# Changing a minibinder against mycothiol acetyltransferase

The surface that the binder covers on actinomycete mycothiol acetyltransferase brings together strands, short stretches of helix, loops and the start of the chain. It mixes small nonpolar side chains with polar and charged ones. The binder is a helical minibinder of 82 residues.

Target sequence: MSVETEVVHEATDELVEAFARLLPQLSSKAKPLDHEAVGRLTGASTNTLLAARVEGVIVGMLTLVMSPLPSGLRAHIEDVVVDTAARGHGVGKVLIDKALVLAADAGARTVDLTSRPSREAANRLYERAGFQRRESAVYRVTLD

Starting binder: QSPEAIVAGVRRNARYYLERSAKGLEINPYNLLLHIGGFYEKAKDSPEIRRALREMLEGLARSSHEAARRLARWFLRGLDAQ

The predicted pose of the binder on its target:
Amino acid sequence: MSVETEVVHEATDELVEAFARLLPQLSSKAKPLDHEAVGRLTGASTNTLLAARVEGVIVGMLTLVMSPLPSGLRAHIEDVVVDTAARGHGVGKVLIDKALVLAADAGARTVDLTSRPSREAANRLYERAGFQRRESAVYRVTLD
Amino acid sequence: QSPEAIVAGVRRNARYYLERSAKGLEINPYNLLLHIGGFYEKAKDSPEIRRALREMLEGLARSSHEAARRLARWFLRGLDAQ
Repeated sequence: MSVETEVVHEATDELVEAFARLLPQLSSKAKPLDHEAVGRLTGASTNTLLAARVEGVIVGMLTLVMSPLPSGLRAHIEDVVVDTAARGHGVGKVLIDKALVLAADAGARTVDLTSRPSREAANRLYERAGFQRRESAVYRVTLD
Repeated sequence: QSPEAIVAGVRRNARYYLERSAKGLEINPYNLLLHIGGFYEKAKDSPEIRRALREMLEGLARSSHEAARRLARWFLRGLDAQ
């Protein structure tokens, strides 16, 4: 059985339950999402939410963000998570590869992501998928 | 939890799922994935746990329950890749 991917178009009880399992693994500070919140995520026009399934069970998620800008279509990957129970089986690679196909089909010339240096397994995955580390700074201001 | 206790848990879960498969009873694929996945993570550091898990998975891969067979084979490929 292979890993199957799909674009998620609407909120379902299954998707809400999958977020309940997966979000704590992405961020310890993540708050639960109710059905309406999940609906807003699936309905956001700039976002493409991908799910990965094994035997019908959602085991991973990825958000592809594509923004038309004056400089061209800008694409980046956010919130990649694979259930710990399913790690080590190429689920992350399948999600990333699908996101890259979708971005290319939409006309993006590049896809960006950010990753902490300490995330060694994820960073090896990104390199195998063709990402190159850039020498760029991220500047942040906190808004009260 | 000791490796011996985890091996006992692997074997207990194997009996549970194999018996349900043999009786034609429902197997929840999410629960099966969570149980196997938990053991799979612990097997990384213990040859004893890995052997017990492989036995469980080999049994499920020959069982009558189609989804259990496919999930077991998927995890066996993962063990072989470790």

All structures here are predicted, and the binding outcomes are computed from them rather than measured. Each trial alters the working design, meaning the best binder so far. At first this is the starting binder, which has no reliable placement on the target.

## Trial 1: Y40A/W74F

The predicted binding outcome for Y40A/W74F, compared with the working design, is a loss. Binder helix 2 gives up a ring at position 40, and helix 4 gets a smaller one at 74. Neither design is placed reliably, so contacts cannot explain the result.

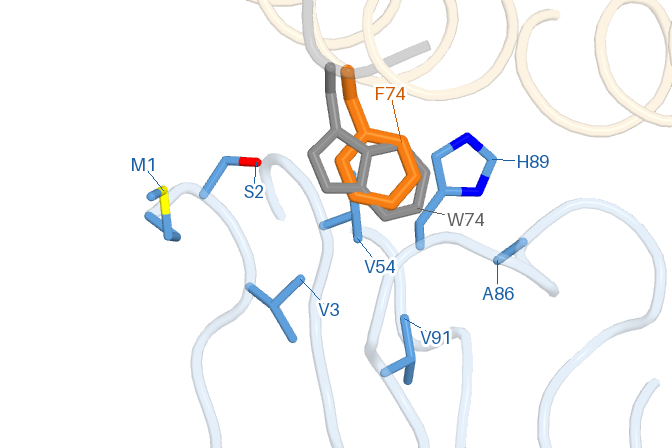
W74F near target Met1, Val54, Ala86 and His89, with the old side chain gray, the new one orange and target residues blue. These views use one predicted model apiece and draw its polar contacts as dashes; some don't hold up in repeat predictions, and the text doesn't count them.

## Trial 2: G37T

For G37T, computed binding falls below that of the working design. Threonine adds a branched side chain where helix 2 had none, but the docking stays too uncertain to show whether it crowds anything.

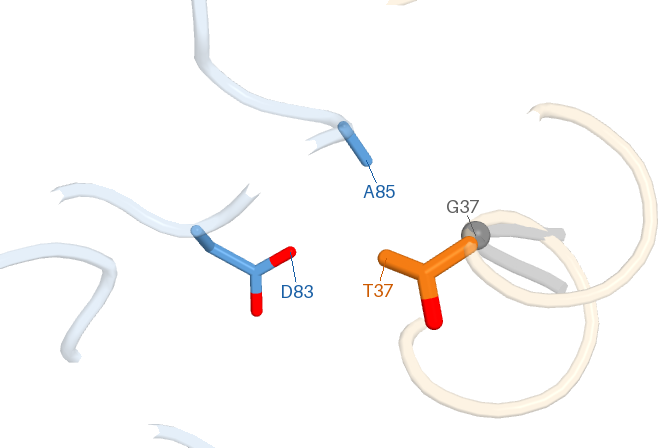
G37T near target Asp83 and Ala85, with the old binder overlaid on the new pose.

## Trial 3: R70K/F75Q

If R70K/F75Q is introduced, binding is expected to weaken. On helix 4, position 70 stays positive while 75 trades a ring for a polar amide. There are no dependable contacts to separate their effects.

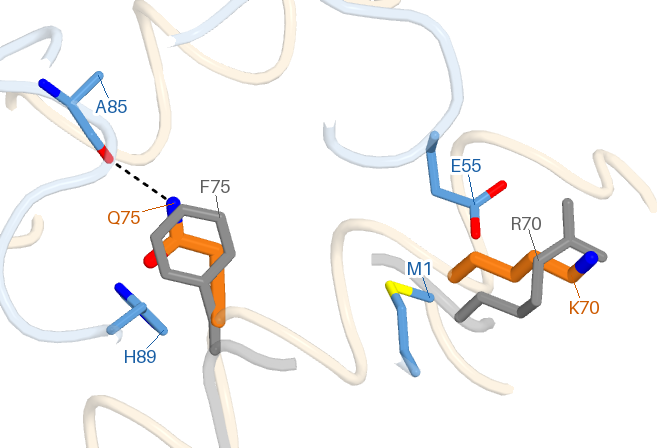
R70K/F75Q near target Met1, Glu55, Ala85 and His89.

## Trial 4: F75H

The F75H change is about neutral for predicted binding. The binder's new His75 rests against target His89, but a definable contact brings no clear advantage, and the starting binder remains the working design.

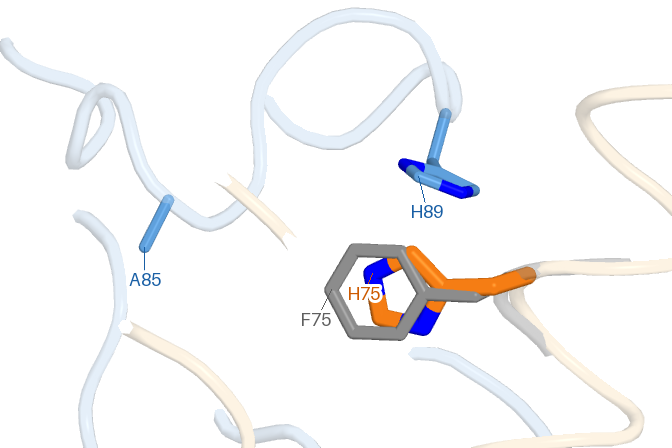
F75H near target Ala85 and His89.

## Trial 5: L34Y/R70Y

Modelled binding for L34Y/R70Y seems weaker than for the working design. Tyrosines replace a leucine on helix 2 and a positive charge on helix 4. With neither binder convincingly docked, the cause stays open.

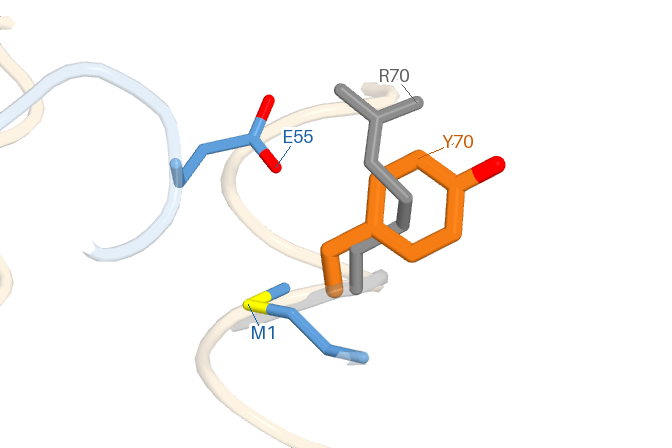
R70Y near target Met1 and Glu55.

## Trial 6: L33T/F75Y

Carrying L33T/F75Y, the binder is predicted to be weaker than the working design. Position 33 on helix 2 becomes smaller and more polar, and the ring at 75 gains a hydroxyl. Again, no trustworthy contacts offer a reason.

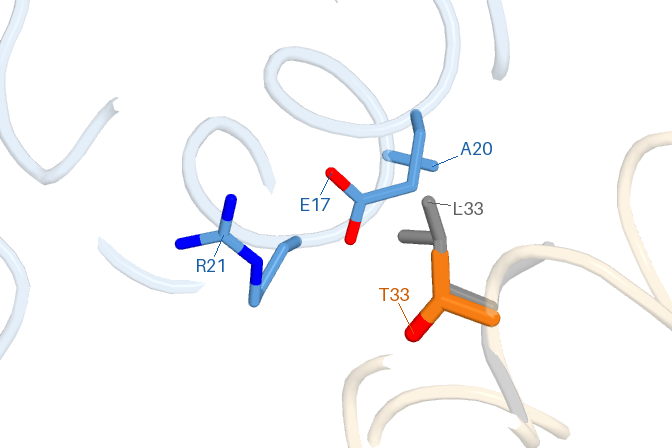
L33T near target Glu17, Ala20 and Arg21, with the old binder overlaid on the new pose.

## Trial 7: Y40F/F75Y

The computed outcome for Y40F/F75Y is a loss against the working design. One ring sheds a hydroxyl and another acquires one. Placement remains uncertain, and neither change can be blamed alone.

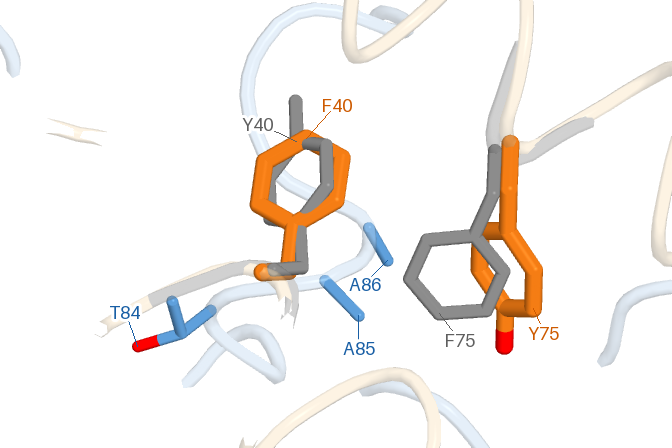
Y40F/F75Y near target Thr84, Ala85 and Ala86, with the old binder overlaid on the new pose.

## Trial 8: Y30K

For Y30K, predicted binding shows a gain over the working design. The binder now takes a definite position, with Lys30 on helix 2 lying against target Val57. Lysine offers a flexible hydrocarbon stem and a charged tip, which may suit this spot better than a rigid ring. Y30K is carried forward.

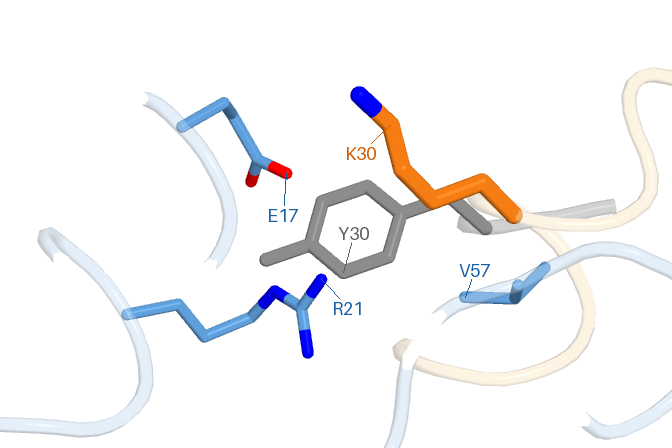
Y30K near target Glu17, Arg21 and Val57.

## Trial 9: I36M

If I36M is introduced, binding is expected to weaken sharply. Binder Ile36 on helix 2 has no consistent contact with the target, yet with methionine the docking becomes unreliable. Contacts do not explain this, though isoleucine may support the binder's own fold.

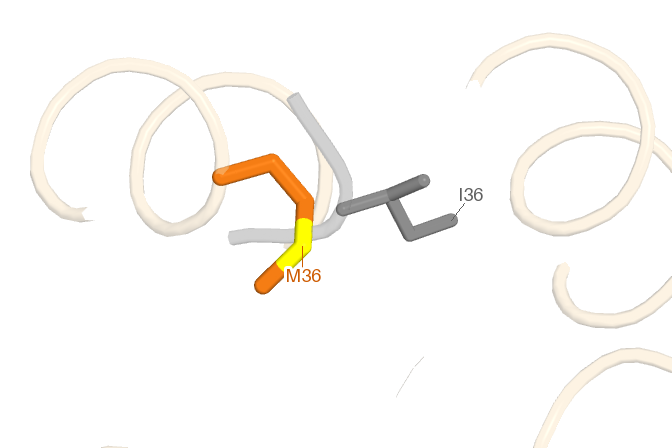
I36M, with no target residue close enough to draw.

## Trial 10: K30Y/L34Y

The K30Y/L34Y pair hurts predicted binding. Binder Tyr30 keeps the contact with target Val57 and adds Arg21. Where Leu34 lay against Arg21, Tyr34 meets target Asp83 and Ala85, hydrogen bonding to the aspartate.

Elsewhere, binder Leu33 leaves target Val57, while binder Trp74 gains target Val3 but loses its backbone hydrogen bond to His89. The new contacts apparently fail to repay what is given up.

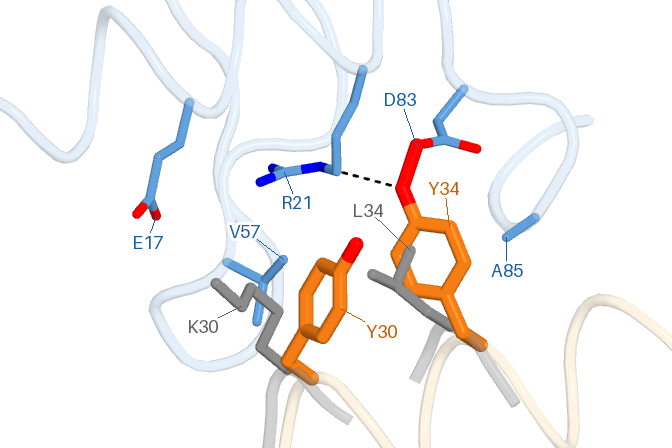
K30Y/L34Y near target Arg21, Val57, Asp83 and Ala85.

## Trial 11: L33F/Y40F

Modelled binding for L33F/Y40F seems far stronger than for the working design. Binder Phe33 meets target Val54, Val57 and Val59 as leucine did, and its broader ring may cover this nonpolar patch better. Binder Tyr40 lay against target His89, whereas Phe40 sits on Thr84 and Ala85.

The whole binder shifts. Its Lys30 reaches target Gly56, its Leu34 reaches Val57, and its Glu41 hydrogen bonds to Thr84. Packing is lost between binder Arg70 and target Glu55, and between binder Phe75 and target His89. The gain belongs to the pair, and both changes are kept.

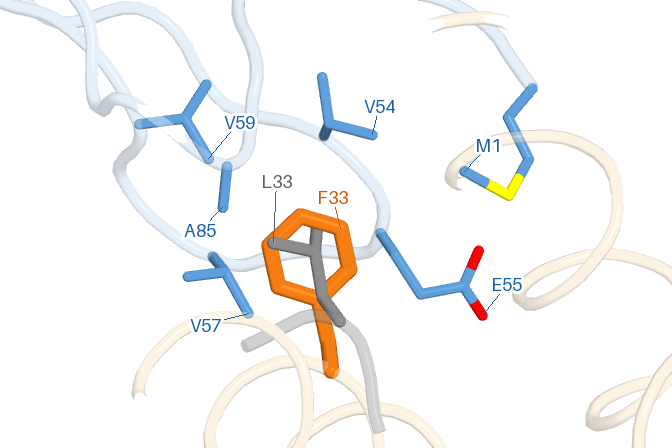
L33F near target Val54, Val57, Val59 and Ala85.

## Trial 12: K23R/K44E

Carrying K23R/K44E, the binder is predicted to be about as strong as the working design. Position 23 on helix 1 makes no lasting target contact either way. On helix 2, Glu44 forms a salt bridge with target Arg87 where lysine had no regular partner, but binder Glu41 loses its hydrogen bond to Thr84. These effects may cancel, and neither change is kept.

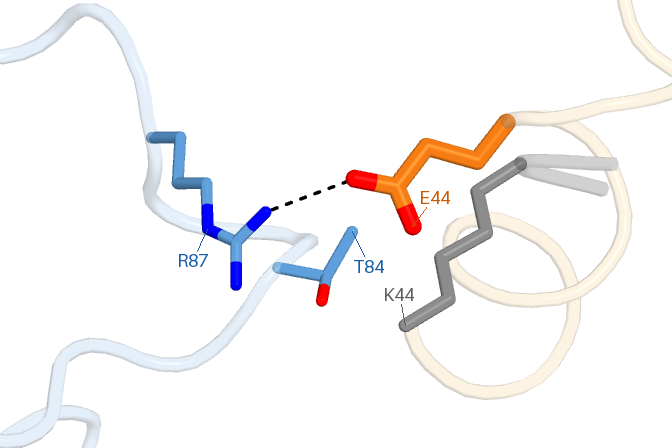
K44E near target Thr84 and Arg87.

## Trial 13: K30Y/F33L

The computed outcome for K30Y/F33L is a large loss. In the working design, Lys30 forms a salt bridge with target Glu14, hydrogen bonds to the Gly56 backbone and lies along Gly56 and Val57, despite the nearby positive Arg53. Binder Phe33 covers the valine patch.

Reverting both leaves no reliable docking. This variant differs from the start only by Y40F, so Phe40 alone appears insufficient to seat the binder.

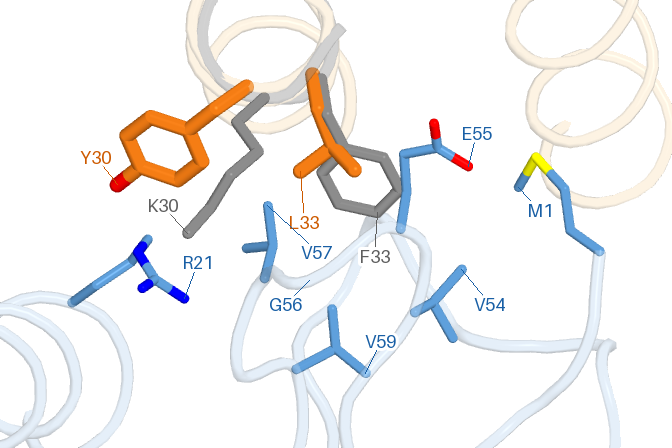
K30Y/F33L near target Val54, Gly56, Val57 and Val59, with the variant overlaid on the earlier pose.

## Trial 14: W74L/A81E

For W74L/A81E, predicted binding falls far below that of the working design. Binder Trp74 had nestled among target Met1, Val54, Ala86 and His89, hydrogen bonding with the histidine, while Ala81 only grazed target Gly88. The variant has no settled position. Losing the broad indole ring is a plausible cause, although the new negative charge at 81 may contribute.

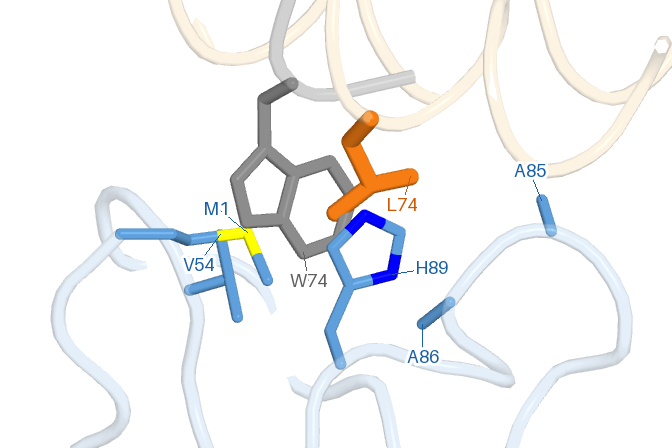
W74L near target Met1, Val54, Ala86 and His89.

## Trial 15: F75M/A81R

The F75M/A81R pair helps predicted binding. Binder Met75 only brushes target Ala85, where phenylalanine had packed. The long Arg81 lies against target Gly88 and hydrogen bonds to its backbone, which alanine's side chain cannot do.

Binder Phe33 also gains target Ala85 and binder Lys44 gains Thr84, while binder Leu71 leaves Glu55. The new hydrogen bond may matter, but its effect is not isolated. Both changes are carried forward.

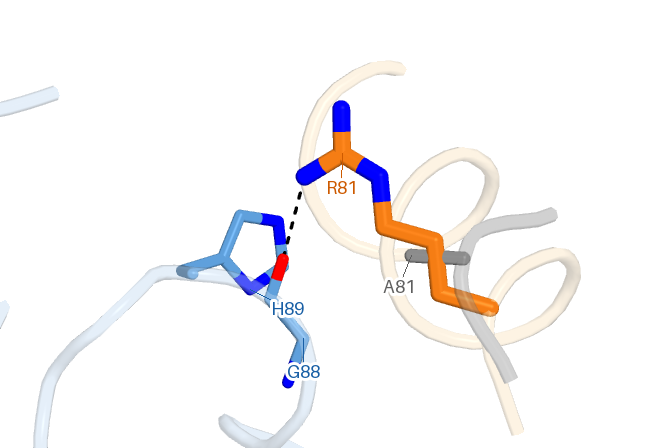
A81R near target Gly88 and His89.

## Trial 16: R70M/L71M

If R70M/L71M is introduced, binding is expected to stay about the same. On helix 4, Met70 gives up arginine's salt bridge to target Glu55 and most of its contact with Met1. Binder Met71 keeps leucine's contact with Met1 and adds Glu55, while binder Phe33 gains target Asp83 and Ala86. Added packing may offset the lost charge pair, and the working design stands.

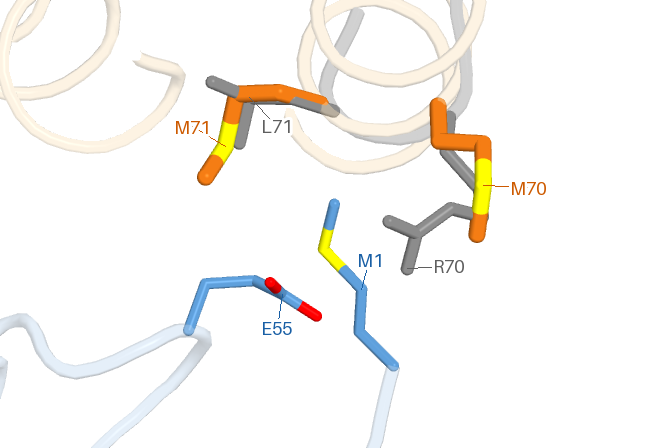
R70M/L71M near target Met1 and Glu55.

## The final design: Y30K/L33F/Y40F/F75M/A81R

The best design comes from trial 15. Its predicted binding is far better than the starting binder's, and its interface is modelled with confidence.

Final binder: QSPEAIVAGVRRNARYYLERSAKGLEINPKNLFLHIGGFFEKAKDSPEIRRALREMLEGLARSSHEAARRLARWMLRGLDRQ

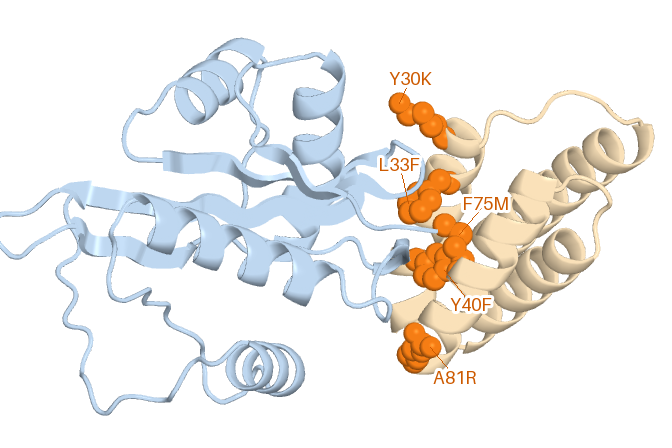
The whole final complex, with the target pale blue, the binder pale orange and side chains that differ from the start as orange spheres.

## What this target wants from a binder

The predictions favor an interface carried by binder helices 2 and 4. On helix 2, they favor lysine at 30, reaching target Glu14 and the Gly56 backbone. They also favor phenylalanines together at 33 and 40, the first over target Val57, Val59 and Ala85, the second over Thr84 and Ala85. Binder Leu34 adds packing against target Arg21 and Val57, and binder Glu41 hydrogen bonds to Thr84.

On helix 4, the favored design keeps tryptophan at 74, a large ring able to pack and hydrogen bond beside target His89. Arginine at 81, introduced with methionine at 75, supplies a long donor for the target's Gly88 backbone.

The predictions argue against tyrosine at binder position 30 and methionine at 36. Smaller side chains at 33 or 74 and tyrosine at 34 also fare poorly, though each is tried only alongside another change. An added salt bridge or packing contact brings no clear predicted gain where an existing interaction is lost with it.